The target is a PqqD family protein from Streptomyces.

Target sequence: MGAKIQRSFDVRTDVATGSVLLVKGLDAYELDGVGAKVWTLCDGSNDVDQIADIVSSEYQVDRGVVLNDVTAFVASMLKAGLLEG

Starting nanobody, numbered sequentially along its chain: QVQLVESGGGLVQAGGSLKVSCAASGRSILFYKMAWFRQAPGKEREFVSGIGTSGRTKYADSVKGRFTISRDNTKNTVSLQMDSLKPEDTAVYYCAAQFYPGRISRDPEAYDYWGQGTQVTVSS

Here is the predicted structure of the unmutated complex.
């Protein structure tokens, strides 16, 4: 259906207890909770709909609402160059 | 497009406890960092506490050890348990939200969505 979402090759990832630190150039981003979960799912295997299905099930939140939120999250990360798709 | 409504404010004696809650609607708070701010008459709005999507918390020094912020993504709510209340805690308490990613900020201008506030009055 949609493009498969994958992490950009030029983003260095450091995993610590409870969080994921993303480094691109001079910029650093910290993801935790649902943001870190979405990041791991962006491995080239899933489109936004599939990510929303997984997140909706795991966090027990309405699928339609989660789809909107996942779409917005992925869009902001694509804009920042952290994801490709 | 998340809408925030605070509740639970009231009058309490110094040393007492009170819990304020923030109900969100329109959108899930799953991807939102949430915060409580407060504003006393004649003062600027100040950061009280924030909570990230993972449940990581931050507190203003003046409330640390007395206040506990929590979130419930299933009920779409954020709460602030306030113990050992002092007259200095008297203020209107506001719930605020900002879409993640981005830094958790103590600056009210970093938050796009705000509730109407709930009054907390601590009598001496």
């Amino acid at each position: 259906m949609g493009a498969k979402i994958q992490r950009s090759f030029d983003v260095r990832t450091d995993v610590a207890t409870g969080s994921v630190l993303l480094v691109k150039g001079l910029d650093a981003y910290e993801l935790d909770g649902v943001g870190a979960k979405v990041w791991t799912l962006c491995d080239g295997s899933n489109d936004v709909d599939q990510i929303a299905d997984i997140v909706s099930s795991e966090y027990q939140v309405d699928r339609g609402v989660v789809l909107n939120d996942v779409t917005a999250f992925v869009a902001s990360m694509l804009k920042a160059g952290l994801l490709e798709g | 497009q998340v809408q925030l409504v605070e509740s639970g404010g009231g009058l309490v004696q110094a040393g007492g406890s009170l819990k304020v809650s923030c109900a969100a609607s329109g959108r899930s708070i799953l991807f939102y960092k949430m915060a409580w701010f407060r504003q006393a008459p004649g003062k600027e709005r100040e950061f009280v506490s924030g909570i990230g999507t993972s449940g990581r918390t931050k507190y203003a020094d003046s409330v640390k050890g007395r206040f506990t912020i929590s979130r419930d993504n299933t009920k779409n709510t954020v709460s602030l348990q306030m113990d050992s209340l002092k007259p200095e805690d008297t203020a209107v308490y506001y719930c605020a939200a900002q879409f993640y990613p981005g830094r958790i900020s103590r600056d009210p201008e970093a938050y796009d969505y705000w509730g109407q506030g709930t009054q907390v009055t601590v009598s001496s």

All structures and binding effects described here are computed, not measured.

The first step is Tyr100Trp in the binder's CDR3 loop. The tyrosine hydrogen-bonds to the backbone of target Glu30 and rests against target Leu31. What is the verdict on this mutation?

Result: Predicted to be neutral, so the starting nanobody remains the working design. Tryptophan keeps those contacts and reaches target Phe73 and Met77, while binder Pro101 loses touch with Phe73. The larger ring may simply trade some packing for other packing.

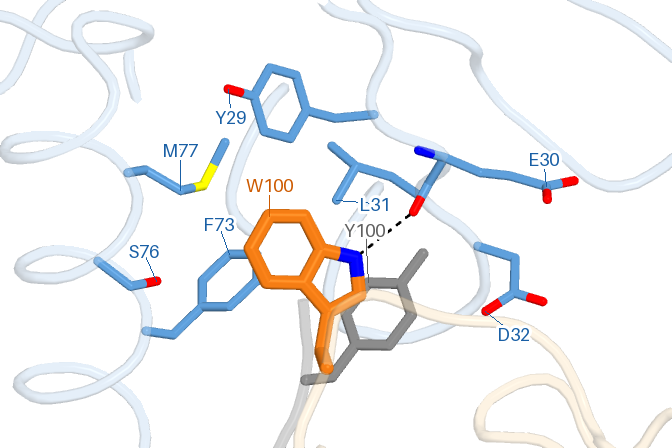
Tyr100Trp, with the old side chain gray, the new one orange and target residues, including Glu30, Leu31, Phe73 and Met77, blue. The close-ups each come from a single predicted structure, whose polar contacts are dashed; only those that persist from model to model count as bonds in the text.

In the binder's CDR2, Thr53 hydrogen-bonds to the backbone and side chain of target Asp32. Would Thr53Arg make the nanobody bind any differently?

Result: Yes, it is predicted to bind more strongly, and the mutation is kept. Arginine forms a salt bridge with Asp32, hydrogen-bonds to it through its own backbone, and lies against it and target Phe73. Binder Ser54 lets go of Asp32, but arginine's combination of charge pairing and packing probably outweighs that loss.

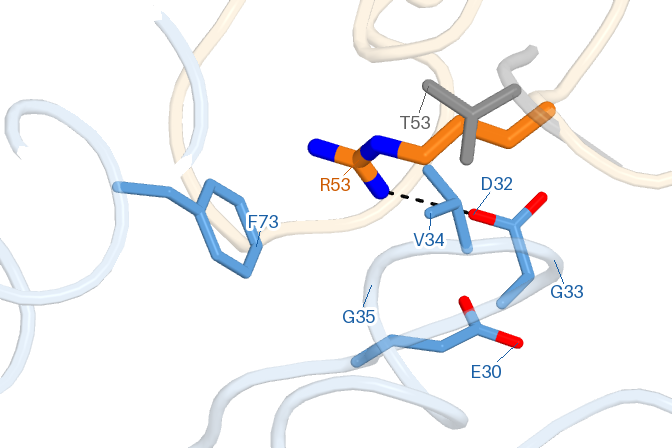
Thr53Arg beside target Asp32, Val34 and Phe73.

The next step combines Tyr100Leu, Pro101Asn and Arg103His in CDR3. In the working design, Tyr100 touches target Ser76, Pro101 sits against target Tyr29, Leu31, Phe73 and Met77, and Arg103 forms a salt bridge with target Glu30. Briefly, what happens to binding?

Result: Predicted binding improves, and all three mutations carry forward. Leu100 settles among target Tyr29, Phe73, Ser76 and Met77. Asn101 touches Tyr29 and hydrogen-bonds to the target backbone at Ala28 and Glu30. His103 contacts Glu30 without a salt bridge, and binder Arg27 loses its bridge to target Asp69. An amide can pair with an exposed strand backbone as proline cannot, which may help, though no single mutation can take the credit.

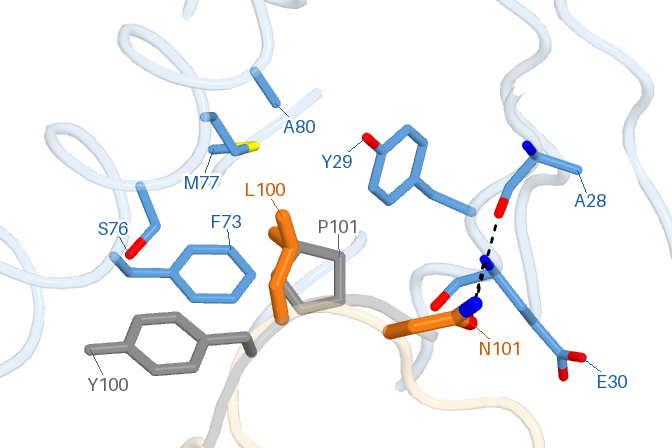
Pro101Asn and Tyr100Leu with target Ala28, Tyr29, Glu30, Phe73, Ser76 and Met77.

Binder Phe99, also in CDR3, lies on a target helix at Ala72, Phe73 and Ser76. What does Phe99Leu do to affinity?

Result: It lowers predicted affinity sharply, so Phe99 stays. Leucine reaches only Ala72, while binder Leu100 loses target Phe73 and binder Asn101 loses its bond to target Ala28. The broad ring may help hold the neighbouring loop residues in position.

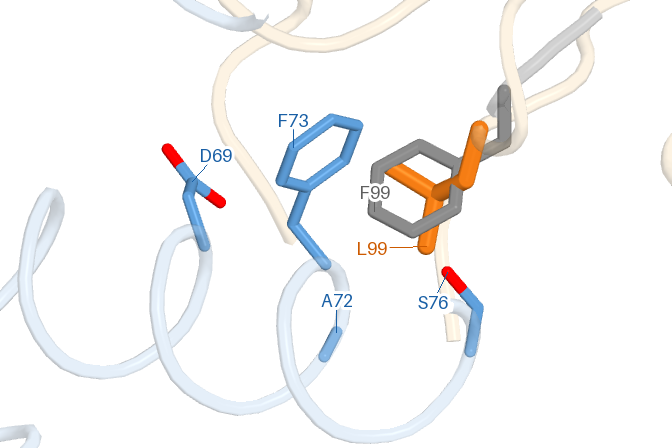
Phe99Leu facing target Ala72, Phe73 and Ser76.

In the binder's CDR1, Ser28 hydrogen-bonds to Asp69 on the same target helix. Is Ser28Phe likely to hurt the interaction?

Result: Yes, it is predicted to hurt badly, and it is dropped. The variant cannot be placed reliably on the target, so its contacts are unknown. A bulky ring with no hydroxyl is plausibly a poor neighbour for the aspartate.

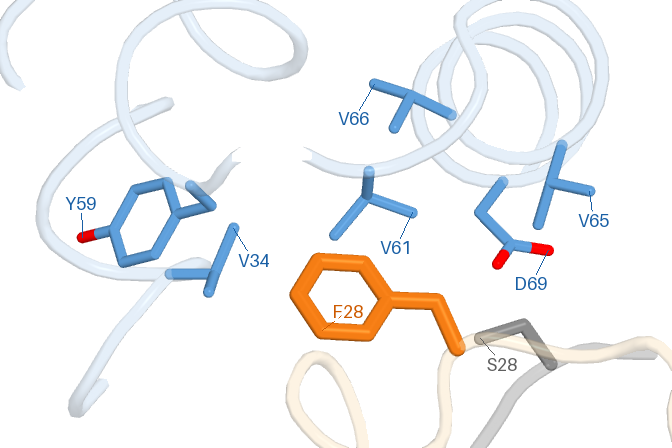
Ser28Phe with target Val61, Val65, Val66 and Asp69.

Ser28Asn replaces that same serine, the partner of target Asp69, with an amide side chain. How does this variant compare with the working design?

Result: It is expected to underperform by a wide margin, so serine stays. Asn28 bonds to Asp69 only through its backbone. Binder Arg27 regains its salt bridge there, but binder Asn101 loses target Ala28 and Tyr29. The longer side chain may shift the nanobody enough to disturb CDR3.

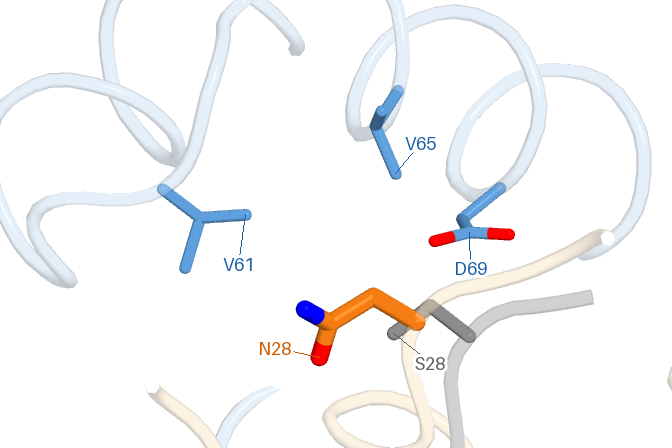
Ser28Asn near target Val61, Val65 and Asp69.

Back in CDR2, binder Arg53 pairs with target Asp32 and leans on target Phe73. What is the verdict on Arg53Lys?

Result: Strongly detrimental in the prediction, and arginine is retained. No dependable binding arrangement emerges. Since lysine is also positive, charge alone seems insufficient, and arginine's flat guanidinium group probably matters for its shape and hydrogen bonding.

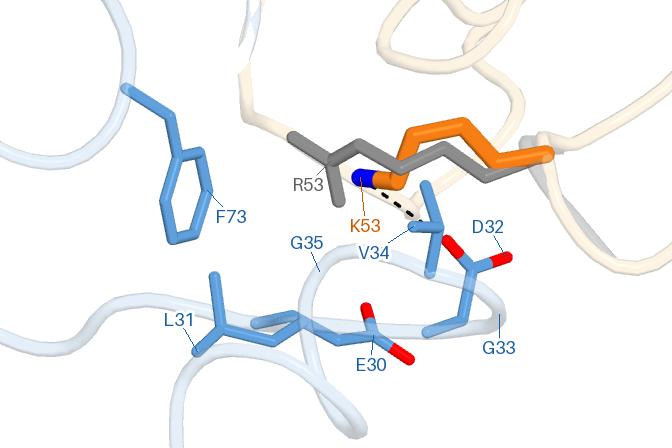
Arg53Lys with target Asp32, Gly33, Val34 and Phe73.

This step changes all three binder loops with Ser28Asp, Gly52Phe and Asn101Asp. Ser28 bonds to target Asp69, Gly52 grazes target Asp32, and Asn101 touches target Tyr29 while bonding to the backbone on either side of it. Would the nanobody bind any differently?

Result: Yes, far more weakly by prediction, and none of the mutations is kept. The modelled placement is too uncertain to show contacts. New negative charges near target Asp69 and Glu30 could be repelled, and phenylalanine could crowd Asp32, but these effects cannot be separated.

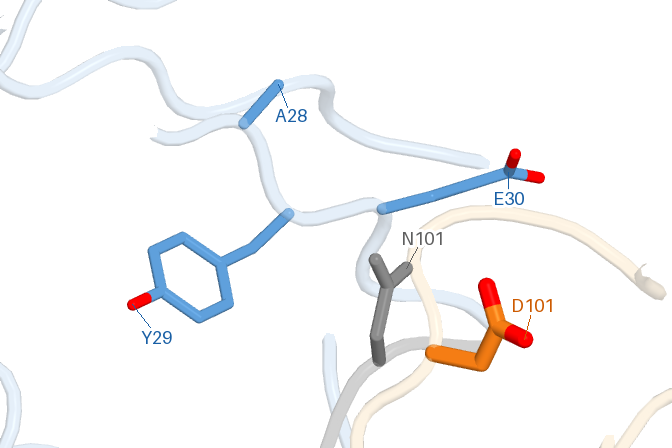
Asn101Asp, with the variant laid onto the earlier design's pose, beside target Ala28, Tyr29 and Glu30.

Next come Phe99Gln, His103Gly and Ala110Glu in CDR3. Phe99 covers target Ala72, Phe73 and Ser76, His103 rests on target Glu30, and Ala110 has no lasting contact with the target. In short, what is the effect on binding?

Result: Predicted binding is severely impaired, so the working design stands. Gln99 retains only Phe73, Gly103 hardly reaches Glu30, and Glu110 finds no steady partner. Binder Lys33 gains a bond to the Glu30 backbone, but binder Asn101 loses its hold on that strand. A loosened CDR3 is a plausible cause, though the blame cannot be assigned to one mutation.

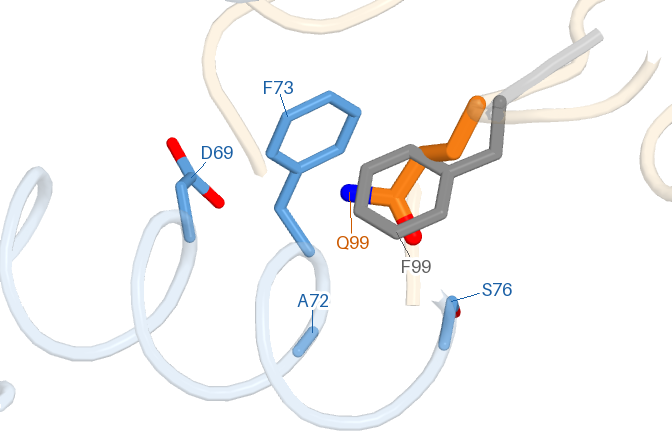
Phe99Gln with target Asp69, Ala72, Phe73 and Ser76.

Binder Phe31 in CDR1 nestles among Val34, Val38, Asp69, Val70 and Phe73 on the target's helices. Binder Gly52 skims target Asp32, and binder Gly102 in CDR3 bonds backbone to backbone with target Glu30. What do Phe31Thr, Gly52Arg and Gly102Arg together do to affinity?

Result: They lower computed affinity greatly and are discarded. Thr31 hydrogen-bonds to Asp69 and touches Phe73 but leaves the valines. Arg52 gains a salt bridge with Glu30, while Arg102 loses the backbone bond. The new polar contacts apparently cannot replace the hydrophobic packing and backbone pairing.

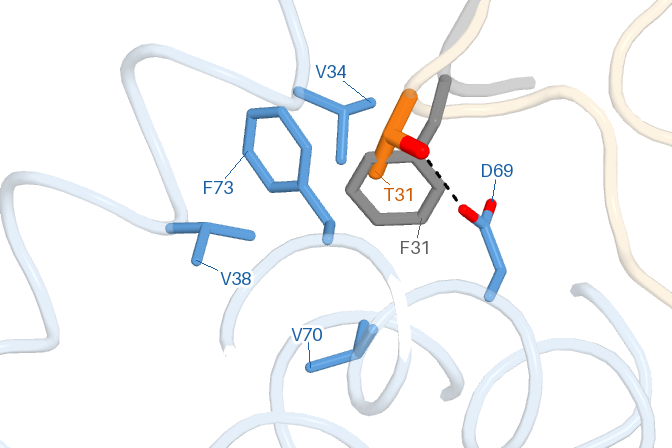
Phe31Thr among target Val34, Val38, Asp69, Val70 and Phe73.

Phe31Leu changes only the binder ring that sits between target Val34, Val38, Asp69, Val70 and Phe73. Could you say whether it is likely to hurt the interaction?

Result: Yes, the predicted harm is large, and Phe31 remains. The variant has no convincing docked position. Leucine is hydrophobic too, so this pocket probably depends on the size and flatness of the ring as well.

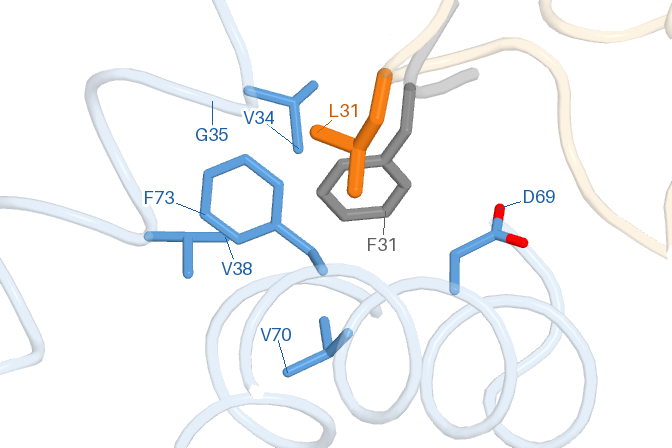
Phe31Leu with target Val34, Gly35, Val38, Val70 and Phe73.

Ser28Gly removes the CDR1 side chain that hydrogen-bonds to target Asp69. How would you rate it against the working design?

Result: It is predicted to underperform and is not adopted. Glycine only brushes target Val65 and Asp69, and binder Leu100 loses target Tyr29 and Met77. The setback is milder than with phenylalanine or asparagine, suggesting that the hydroxyl is useful but that extra bulk costs more than its absence.

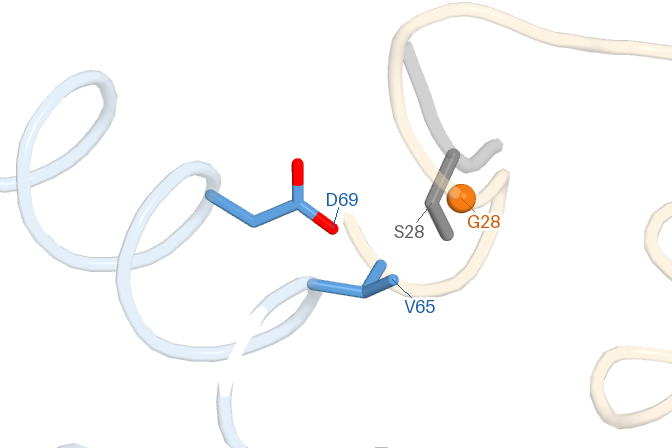
Ser28Gly beside target Val65 and Asp69.

Phe31Tyr adds a hydroxyl to the CDR1 ring surrounded by target Val34, Val38, Asp69, Val70 and Phe73. What is the verdict?

Result: Predicted to be highly detrimental, so the working design is unchanged. There is no trustworthy model of this complex. The hydroxyl may be too large for the pocket, or be buried among the valines without a hydrogen-bonding partner.

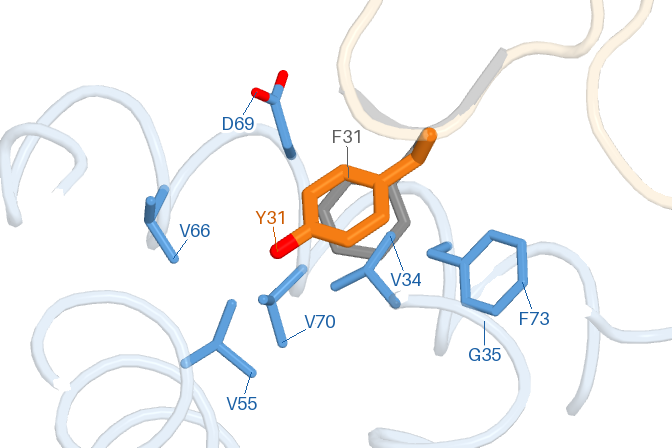
Phe31Tyr, with the variant laid onto the earlier design's pose, among target Val34, Val55, Val66, Val70 and Phe73.

The next residue in the binder's CDR1, Tyr32, makes no persistent contact with the target. Would Tyr32Ala change how the nanobody binds?

Result: Yes, it is predicted to bind much more strongly, and Ala32 joins the working design. Alanine makes no steady contact either. Binder Phe31 exchanges target Val38 for Val66, and binder Phe99 comes away from target Ala72 and Phe73. Removing the tyrosine ring may let the loops settle differently, but the contacts do not explain so large a gain.

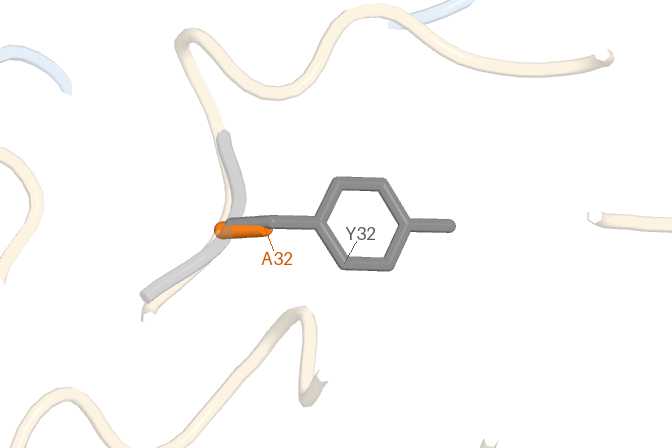
Tyr32Ala, with no target residue close enough to be drawn.

Binder Gly102 still pairs its backbone with that of target Glu30. Briefly, what does Gly102Arg alone do to binding?

Result: It greatly impairs predicted binding, and glycine stays. Arginine loses the backbone bond and scarcely meets Glu30. In the binder's CDR2, Arg53 loses target Phe73 and Ser54 loses its backbone bond to target Asp32. Glycine's small size and flexibility probably allow the close approach that strand pairing requires.

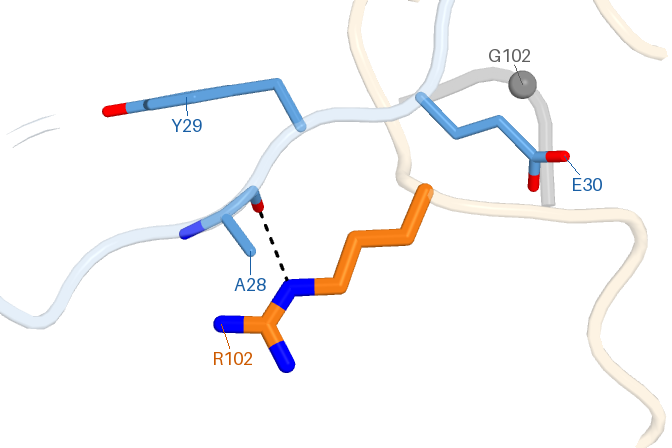
Gly102Arg, with the old binder laid onto the new pose, beside target Ala28, Tyr29 and Glu30.

Another step brings together Arg27Gly in CDR1, Ser54His in CDR2 and Gly102Met in CDR3. Arg27 lightly touches target Asp69, Ala72 and Phe73, while Ser54 and Gly102 use their backbones to bond to target Asp32 and Glu30, respectively. What do these mutations do to affinity?

Result: They lower predicted affinity steeply and are set aside. The computation settles on no reliable complex. A side chain at binder position 102 may again disrupt strand pairing, although the other mutations could contribute.

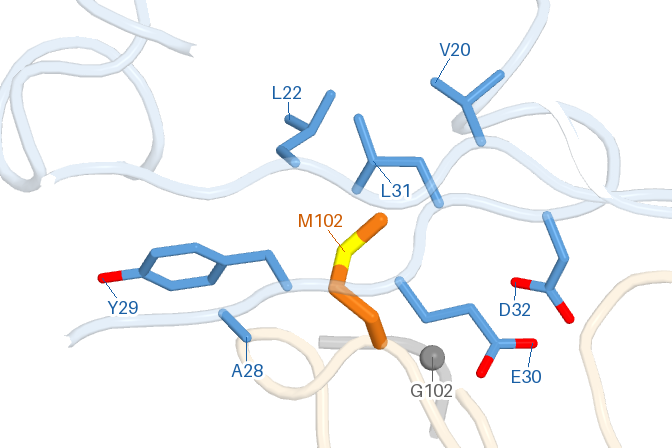
Gly102Met, with the variant laid onto the earlier design's pose, near target Val20, Leu22, Tyr29 and Glu30.

The best design overall carries Tyr32Ala, Thr53Arg, Tyr100Leu, Pro101Asn and Arg103His. It is predicted to bind far better than the starting nanobody, with a confidently modelled interface.

Final sequence: QVQLVESGGGLVQAGGSLKVSCAASGRSILFAKMAWFRQAPGKEREFVSGIGRSGRTKYADSVKGRFTISRDNTKNTVSLQMDSLKPEDTAVYYCAAQFLNGHISRDPEAYDYWGQGTQVTVSS

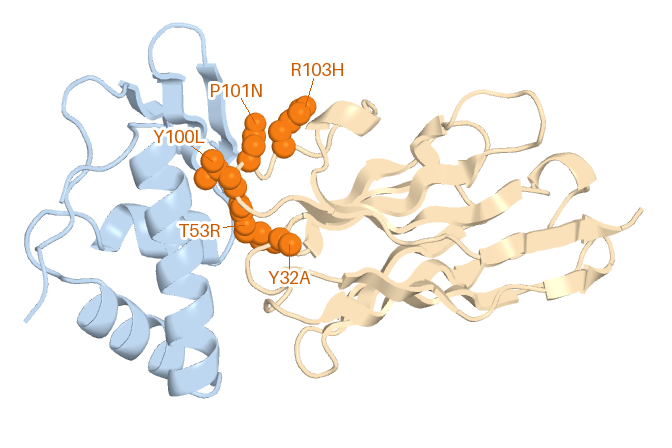
The whole final complex, with the target pale blue, the binder pale orange and the side chains that differ from the start as orange spheres.

The predictions favor a binder that engages the target's helices, its Asp32 loop and its Ala28 to Glu30 strand together. Against the helices, they favor phenylalanine at binder position 31, seated among target Val34, Val66, Val70 and Phe73. Binder Leu30 adds packing against Val34, and a small, polar serine suits binder position 28 beside target Asp69. At target Asp32, they favor arginine at binder position 53, supported by the backbone of Ser54.

Along the strand, binder Asn101 and Gly102 hydrogen-bond to the target backbone, binder Arg56 forms a salt bridge with target Glu30, and the hydrophobic binder Leu100 spans target Tyr29, Ser76 and Met77. The evidence for Leu100, Asn101 and His103 applies only to the group. Alanine is preferred to tyrosine at binder position 32, even without direct contact.

The changes to avoid in the binder are enlarging or removing the Ser28 side chain, placing a long side chain at position 102, and replacing Phe31 or Arg53, even with close chemical relatives. The predictions also favor keeping Phe99, although its replacements are tested only before Tyr32Ala loosens its contact with the target.